# Shaping a minibinder against an Enteropneusta globin

The target is the extracellular globin-E1-like protein from Enteropneusta, the acorn worms. The sequence used may represent just one domain.

Target sequence: MGCTSSAASDRPSKNDPLLDPPPPQELDPRIPLTARQKFSIQKSWKAIQRNMEGVGMDIFIRLFKAHPEYQDLFPEFKGMSEEKLRNSINFETHVGIFMNVIDECIDSLEDADHVINLLTKKGRKHANYGVKPEFISDIEEPFLASVKQLLEDRYSEKIEEIYKLTIKFILEHFINGLKESVG

The site is almost entirely helical and mixes acidic, basic and nonpolar side chains. The binder is a 69-residue minibinder that meets it with three helices and their connecting loops.

Starting binder: SPRERFYRYIYDDLFDDPFSERTYRFFERQYRRVLPRLRSGNSDDTEDALMLYFILRFFFSEYDRRRRR

The predicted pose of the binder on its target:
């Protein structure tokens, strides 16, 4: 008879500094976040959800500025100035697809099998397009910079660490899938 | 051509994933962004907007078909 409801019932509901409700059950160990961190990023991410394509374009433009050669991996976008990219319906669509994958991951953090399988599958498919692991790794810094710019004052050191853990996890599993197809 | 390779990539990626409510909302969002470009007719990428419009229309038709049966 080891069942104890005392953790919840032993905590007074009013004026208690520990009144905060307990977090949901901790996530699968493969997910690099605590349950509290999951709630934090899902709440924070709603701001990005209202401007998915804009943030996505900012990420890729930052990436192309830091690594101009990566733009050549996209024959449709090769040679386009920043102004042309921002006005290109095809670029907007492409980055929207990118952002939709990240969005699904963040919304589904409670389902480690789904998120890992999604990312691994996307990685395998991208092996056919000549995408190298370093291109994927290099997305992290532009991603964090774009999120920081959007969130402004809401981008604390605490939220930055959560986004770092999350994007590293996403990119790592994408790379794992990418490498599986190359053999 | 670069344009043909881009549309092939888009088509292959979009229709290889299971149809879901999230995917539908993503396509709906893209549709709302594409339609004004077609109505204006002044965009340098009008042909691209038209091609995307047809891809999105095909997706909506397939999504509705699969949802019903």
């Amino acid at each position: 008879m080891g069942c104890t409801s005392s953790a919840a019932s032993d905590r007074p509901s009013k004026n208690d500094p520990l009144l905060d409700p307990p977090p949901p059950q901790e996530l699968d160990p493969r997910i690099p976040l605590t349950a509290r961190q999951k709630f934090s990023i899902q709440k924070s991410w709603k701001a990005i959800q209202r401007n998915m394509e804009g943030v996505g374009m900012d990420i890729f433009i930052r990436l192309f500025k830091a690594h101009p050669e990566y733009q050549d991996l996209f024959p449709e976008f090769k040679g386009m100035s920043e102004e042309k990219l921002r006005n290109s319906i095809n670029f907007e669509t492409h980055v929207g697809i990118f952002m939709n994958v990240i969005d699904e991951c963040i919304d589904s953090l409670e389902d480690a099998d789904h998120v890992i399988n999604l990312l691994t599958k996307k990685g395998r498919k991208h092996a056919n397009y000549g995408v190298k692991p370093e291109f994927i790794s290099d997305i992290e810094e532009p991603f964090l910079a774009s999120v920081k710019q959007l969130l402004e004052d809401r981008y604390s050191e605490k939220i930055e660490e959560i986004y770092k853990l999350t994007i590293k996890f996403i990119l790592e599993h994408f790379i794992n899938g990418l490498k599986e197809s190359v053999g | 051509s670069p344009r043909e390779r881009f549309y092939r990539y888009i088509y292959d990626d979009l229709f290889d994933d299971p149809f879901s409510e999230r995917t539908y909302r993503f396509f709906e969002r893209q549709y709302r962004r594409v339609l004004p470009r077609l109505r204006s007719g002044n965009s340098d990428d009008t042909e691209d907007a038209l091609m995307l419009y047809f891809i999105l229309r095909f997706f909506f038709s397939e999504y509705d078909r699969r949802r019903r049966r």

All structures and binding outcomes here are computed, and none has been checked by experiment. Each variant is built on, and compared with, the best design so far, called the template. Changes are always made to the binder.

## Helix 1 and its neighbours on helix 2

Q: In the starting binder, L14 on helix 1 rests on target I97, and V34 on helix 2 rests on target I89. Is it true that L14R with V34T would leave binding unaffected?

A: No, predicted binding drops sharply, and the variant has no reliable placement on the target. Both changes put a polar group where hydrocarbon met isoleucine, which plausibly costs hydrophobic packing, but their effects cannot be separated.

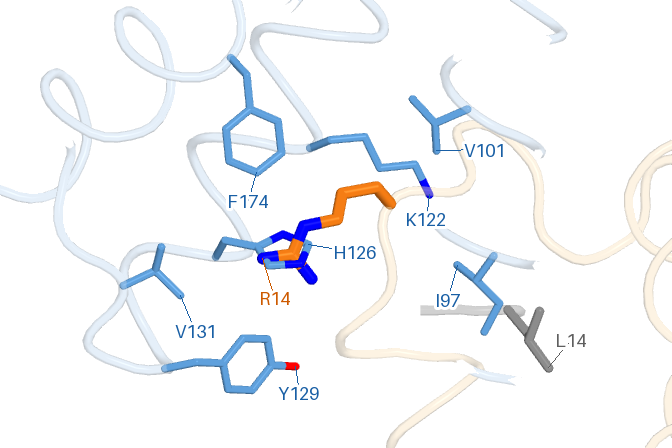
L14R is laid onto the earlier pose near target I97, V101 and H126, with the old side chain gray, the new one orange and target residues blue. These views use one predicted model apiece and draw its polar contacts as dashes; the text goes by what most predictions agree on, which may be fewer bonds.

Q: R5, on helix 1, lies against target P75. Does R5Y weaken or strengthen the binder's grip?

A: Neither: the predicted grip is essentially unchanged, and the template stays. Y5 finds no lasting partner, and binder F6 loses its packing on target E76, F77 and N90. The contact between R5 and the proline appears dispensable.

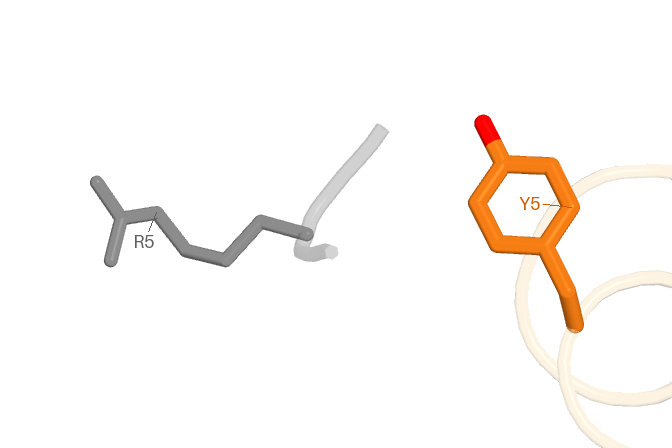
R5Y is shown with the old binder laid onto the new pose and no target residue close enough to draw.

Q: F6, on helix 1, nestles among target E76, F77, N90 and H94. Is F6M likely to be harmful to binding?

A: Yes, it is predicted to be very harmful, leaving no trustworthy model of the complex. Methionine is nonpolar too, but it is slim and flexible. The broad, rigid ring probably fits better beside the target's own rings.

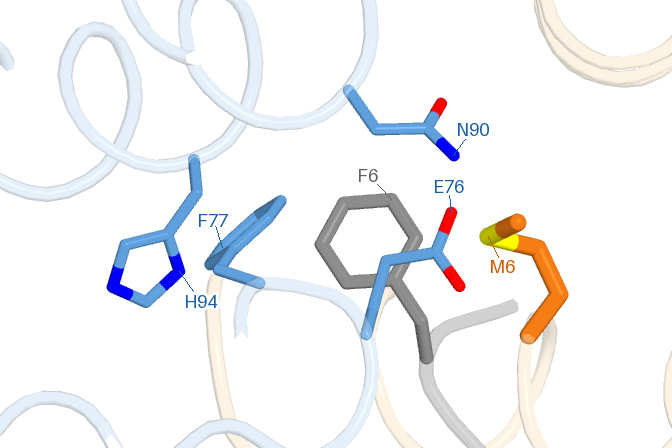
F6M is laid onto the earlier pose among target E76, F77, N90 and H94.

Q: R33, on helix 2, lies along target E53 and E92 and forms a salt bridge with E92, while L14 touches target I97. Does R33V with L14R leave binding unchanged?

A: No, predicted binding falls a long way, and the pose becomes uncertain. Valine has neither the reach nor the charge to pair with glutamate. L14R is also a suspect, having appeared in two much weaker variants, but it is never tested alone.

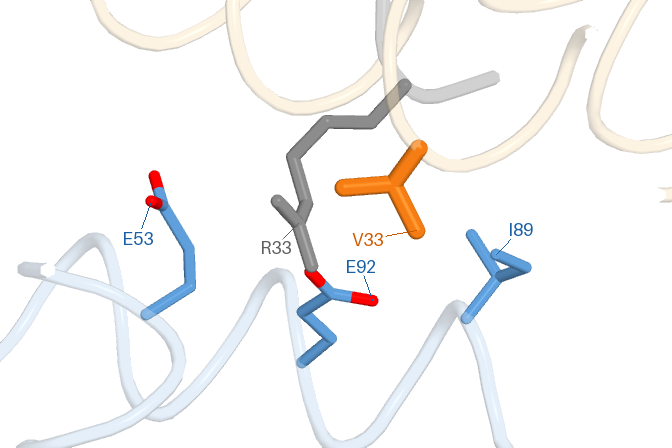
R33V is shown beside target E53, I89 and E92.

Q: Y7, on helix 1, only grazes target N90. Is it true that Y7Q would leave binding unaffected?

A: No, predicted binding drops steeply, and no dependable pose emerges. So slight a contact does not explain the loss. The ring may help hold the binder's own helices together.

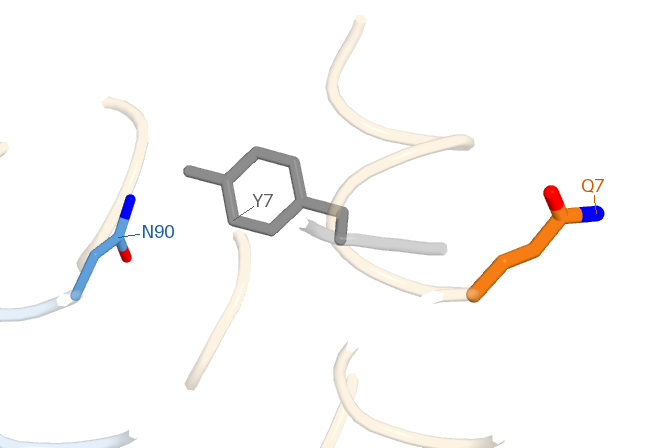
Y7Q is laid onto the earlier pose next to target N90.

## Helix 2, the following loop and helix 3

Q: F26, on helix 2, covers target G96, I97 and N100. Does F26H weaken or strengthen the grip?

A: It greatly weakens the predicted grip, and the binder cannot be placed with confidence. Histidine keeps a ring but adds polar nitrogens. These probably pay a price for leaving water to lie on glycine and isoleucine.

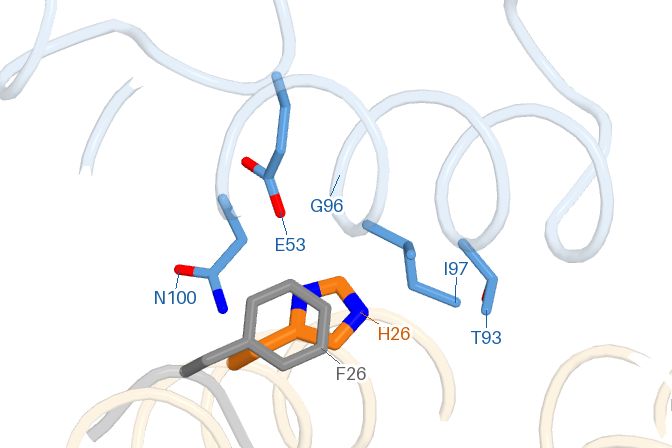
F26H is shown near target G96, I97 and N100.

Q: D45, in the loop before helix 3, touches target I89 and hydrogen-bonds to its backbone. Is D45W likely to be harmful?

A: Yes, predicted binding is plainly worse, with no settled pose. Tryptophan lacks the carboxylate that can accept a backbone hydrogen bond, and a large nonpolar side chain may suit this loop poorly.

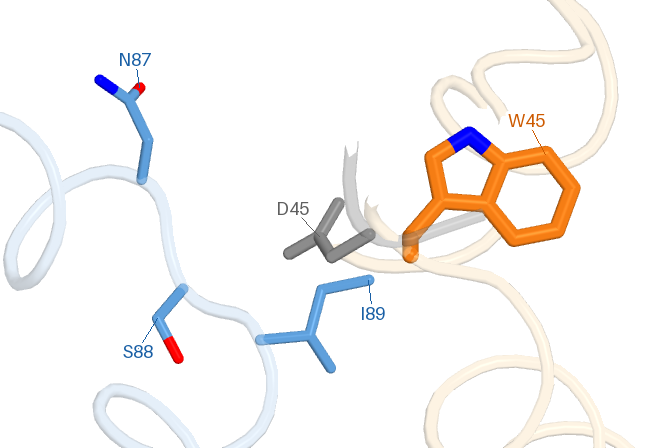
D45W is shown beside target N87, S88 and I89.

Q: L52, on helix 3, leans on target I89 and T93. Does L52A leave binding unchanged?

A: No, predicted binding goes down, and the placement is again unreliable. Alanine is probably too short to reach those side chains, leaving a gap where leucine buried nonpolar surface.

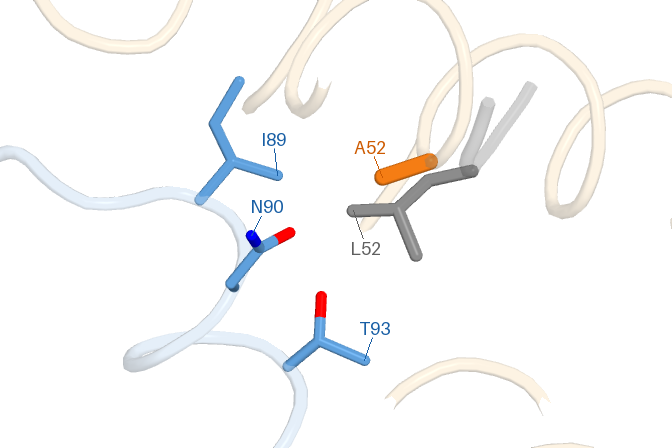
L52A is shown facing target I89, N90 and T93.

## Helices 1 and 2 at the target's charged residues

Q: R22, on helix 2, lies across target D103, E104 and D107, forming salt bridges with both aspartates. Is it true that R22Y would leave binding unaffected?

A: No, predicted binding rises, and this variant becomes the template. Y22 packs against target E104 and L118 and makes a hydrogen bond, involving backbone, with target N100. Binder R25 now pairs with target D103 and E104, while binder R29 bonds to the backbone of target G96. The likely benefit is that the ring adds nonpolar packing while a neighbouring arginine takes over the acidic patch.

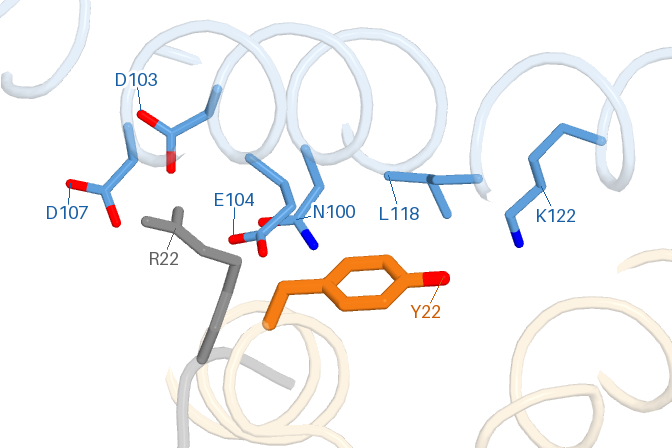
R22Y is shown among target N100, D103, E104, D107 and L118.

Q: In this template D13, on helix 1, forms a salt bridge with target K122. Does D13E weaken or strengthen the grip?

A: It strengthens the predicted grip, and E13 joins Y22 in the template. The glutamate pairs with target K122 and K125 and also lies against target I97. Its extra methylene probably gives the same charge a better reach while adding a little packing.

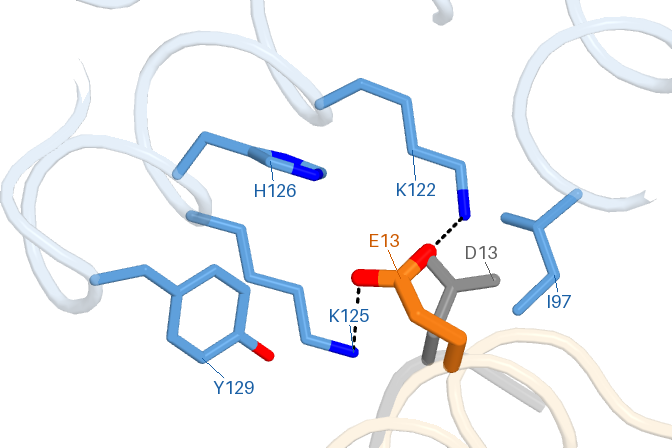
D13E is shown near target I97, K122 and K125.

Q: Y9, on helix 1, sits against target H94 and Y129 and hydrogen-bonds to H126. R37, on helix 2, touches target I89 and pairs with E92. Is Y9I with R37Y likely to be harmful?

A: Yes, the pair is predicted to lower binding. I9 keeps only target Y129, Y37 keeps only target I89, and binder D45 slips off I89. Losing the hydrogen bond, the salt bridge or the packing could each matter, so neither change can be singled out.

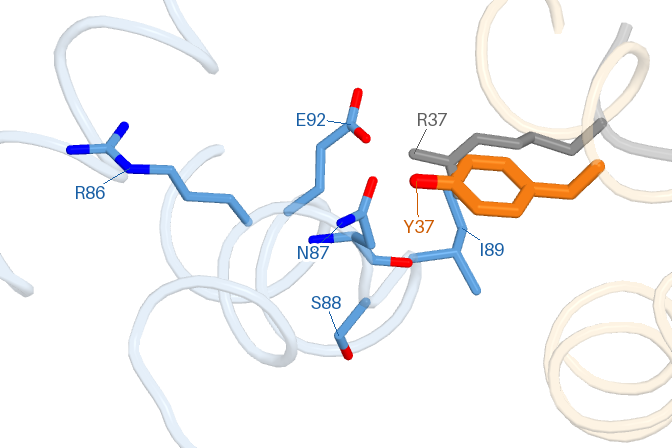
R37Y is shown near target N87, I89 and E92.

## Side chains around target N100 and I89

Q: T23, on helix 2, brushes target N100. Does T23L leave binding unchanged?

A: No, predicted binding goes down sharply. L23 does pack on target N100, and new polar contacts appear from binder D16 to target K121, D17 to K122, and S20 to N100. However, binder Y22 loses its hydrogen bond to target N100 and its packing on E104, and binder Y9 loses its bond to target H126. The bulkier leucine may nudge the binder out of a better arrangement.

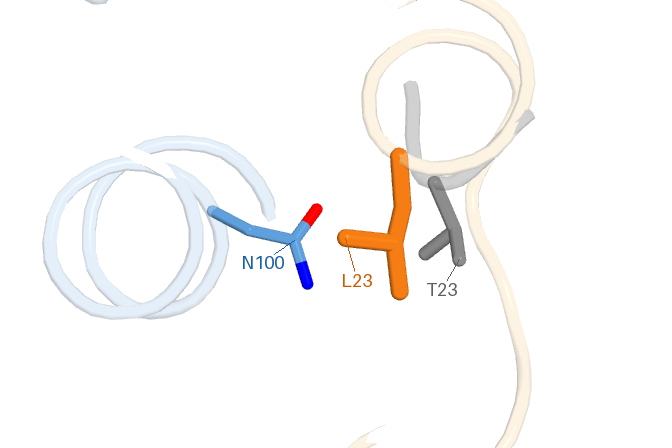
T23L is shown beside target N100, with the old binder laid onto the new pose.

Q: In the current template, loop residue D45 simply rests on target I89. Is it true that D45L would leave binding unaffected?

A: No, predicted binding drops. L45 leaves target I89 and only skims N87. Leucine and tryptophan both fall short here, suggesting that this loop prefers a small polar residue despite the nearby isoleucine.

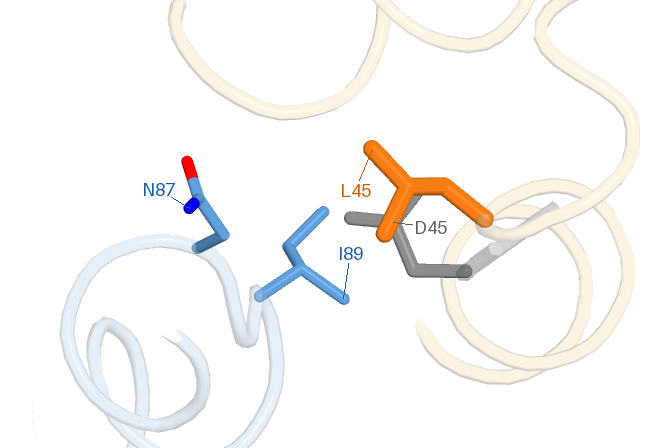
D45L is shown near target N87 and I89.

Q: I10, on helix 1, lightly touches target T93 and I97, while F26 covers target G96, I97 and N100. Does I10L with F26L weaken or strengthen the grip?

A: It greatly strengthens the predicted grip, and both leucines enter the template. L10 makes the same faint contacts as before, and L26 keeps target I97 and N100 but leaves G96. Binder P2 and R3 gain packing on target E76, and binder F6 on target T93. Helix 1 may be seating more closely, though neither change can take the credit alone. Taken with F26H, this suggests that position 26 needs nonpolar character more than a ring.

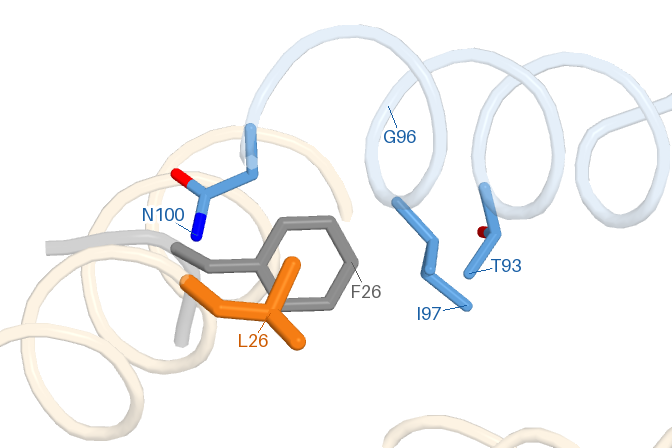
F26L is shown near target T93, G96, I97 and N100.

## The start of helix 1 and the loop before helix 3

Q: R3, on helix 1, lies against target E76 and shares a backbone hydrogen bond with it. Is R3V likely to be harmful?

A: Yes, the predicted loss is large. V3 makes only glancing contact with target E76, and the hydrogen bond is gone. A short, branched side chain probably cannot lie along the glutamate as arginine does, and it offers no complementary charge.

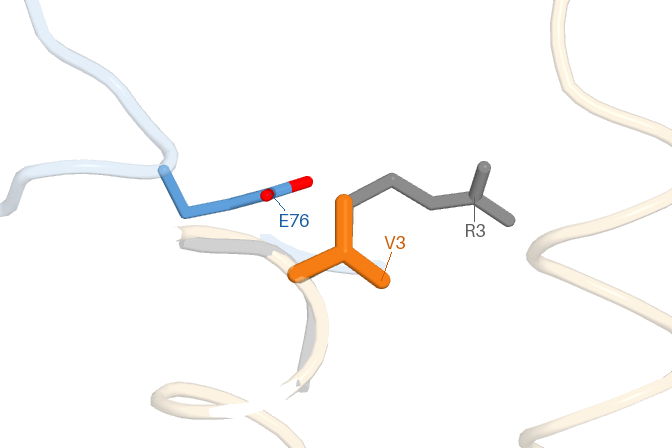
R3V is shown next to target E76.

Q: S43, in the loop before helix 3, has no lasting contact with the target. Does S43R leave binding unchanged?

A: Yes, predicted binding is about the same, and the template keeps serine. R43 finds no regular partner either, so its added length and charge probably remain in solvent.

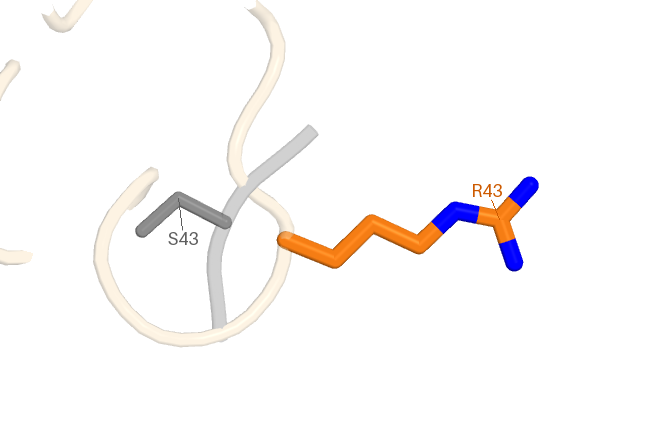
S43R is shown with no target residue close enough to draw.

Q: R3 holds target E76, and F6 now packs on target E76, F77, N90, T93 and H94. Is it true that R3V with F6M would leave binding unaffected?

A: No, predicted binding drops far below the template. V3 loses steady contact, M6 keeps only target H94, and binder Y9 lets go of target H94 and H126. Binder R5 gains a salt bridge to target E76, binder D12 gains a backbone hydrogen bond with target K125, and binder D48 no longer sits near the like charge of E76, but these do not compensate. Each change was also very costly alone, F6M on the starting binder, so both probably loosen helix 1.

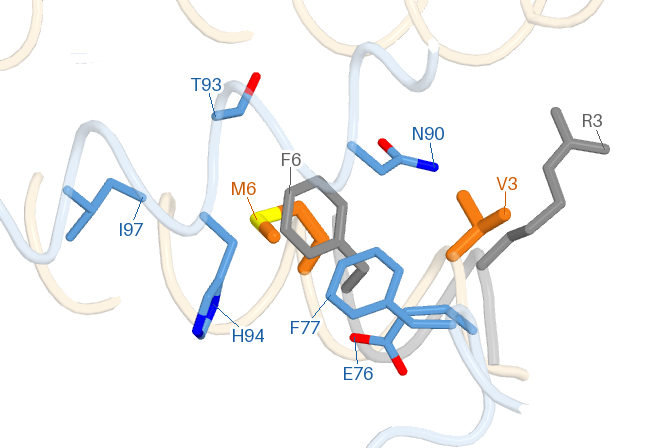
F6M and R3V are shown near target E76, F77, N90, T93 and H94.

## What this target wants from a binder

The best design carries I10L, D13E, R22Y and F26L. Its modelled interface is confident, and it is predicted to bind far better than the starting binder.

Final binder: SPRERFYRYLYDELFDDPFSEYTYRLFERQYRRVLPRLRSGNSDDTEDALMLYFILRFFFSEYDRRRRR

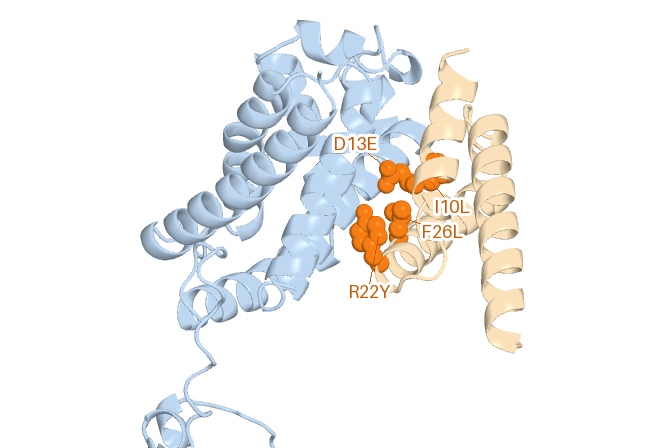
The whole final complex is shown with the target pale blue, the binder pale orange and the side chains that differ from the start as orange spheres.

On helix 1, the predictions favor arginine at position 3 against target E76, phenylalanine at 6 beside target F77 and H94, and glutamate at 13 reaching target K122. They also favor keeping Y7, for reasons the contacts do not reveal.

On helix 2, they favor tyrosine at 22 against target N100, E104 and L118, with a small residue such as threonine at 23. Leucine at 26, over target I97, does well together with leucine at 10. Around target I89, they favor aspartate at loop position 45 and leucine at 52.

Binder R25, R29, R33 and R37 pair with the target's acidic residues in the final model, although none is tested alone. Y9, L14 and V34 are likewise changed only in combinations, so keeping them is a precaution. Positions 5 and 43 tolerate the substitutions tried.

The predictions argue against histidine at 26, added bulk at 23, large nonpolar residues at 45, and trimming the side chains at 3, 6 or 52.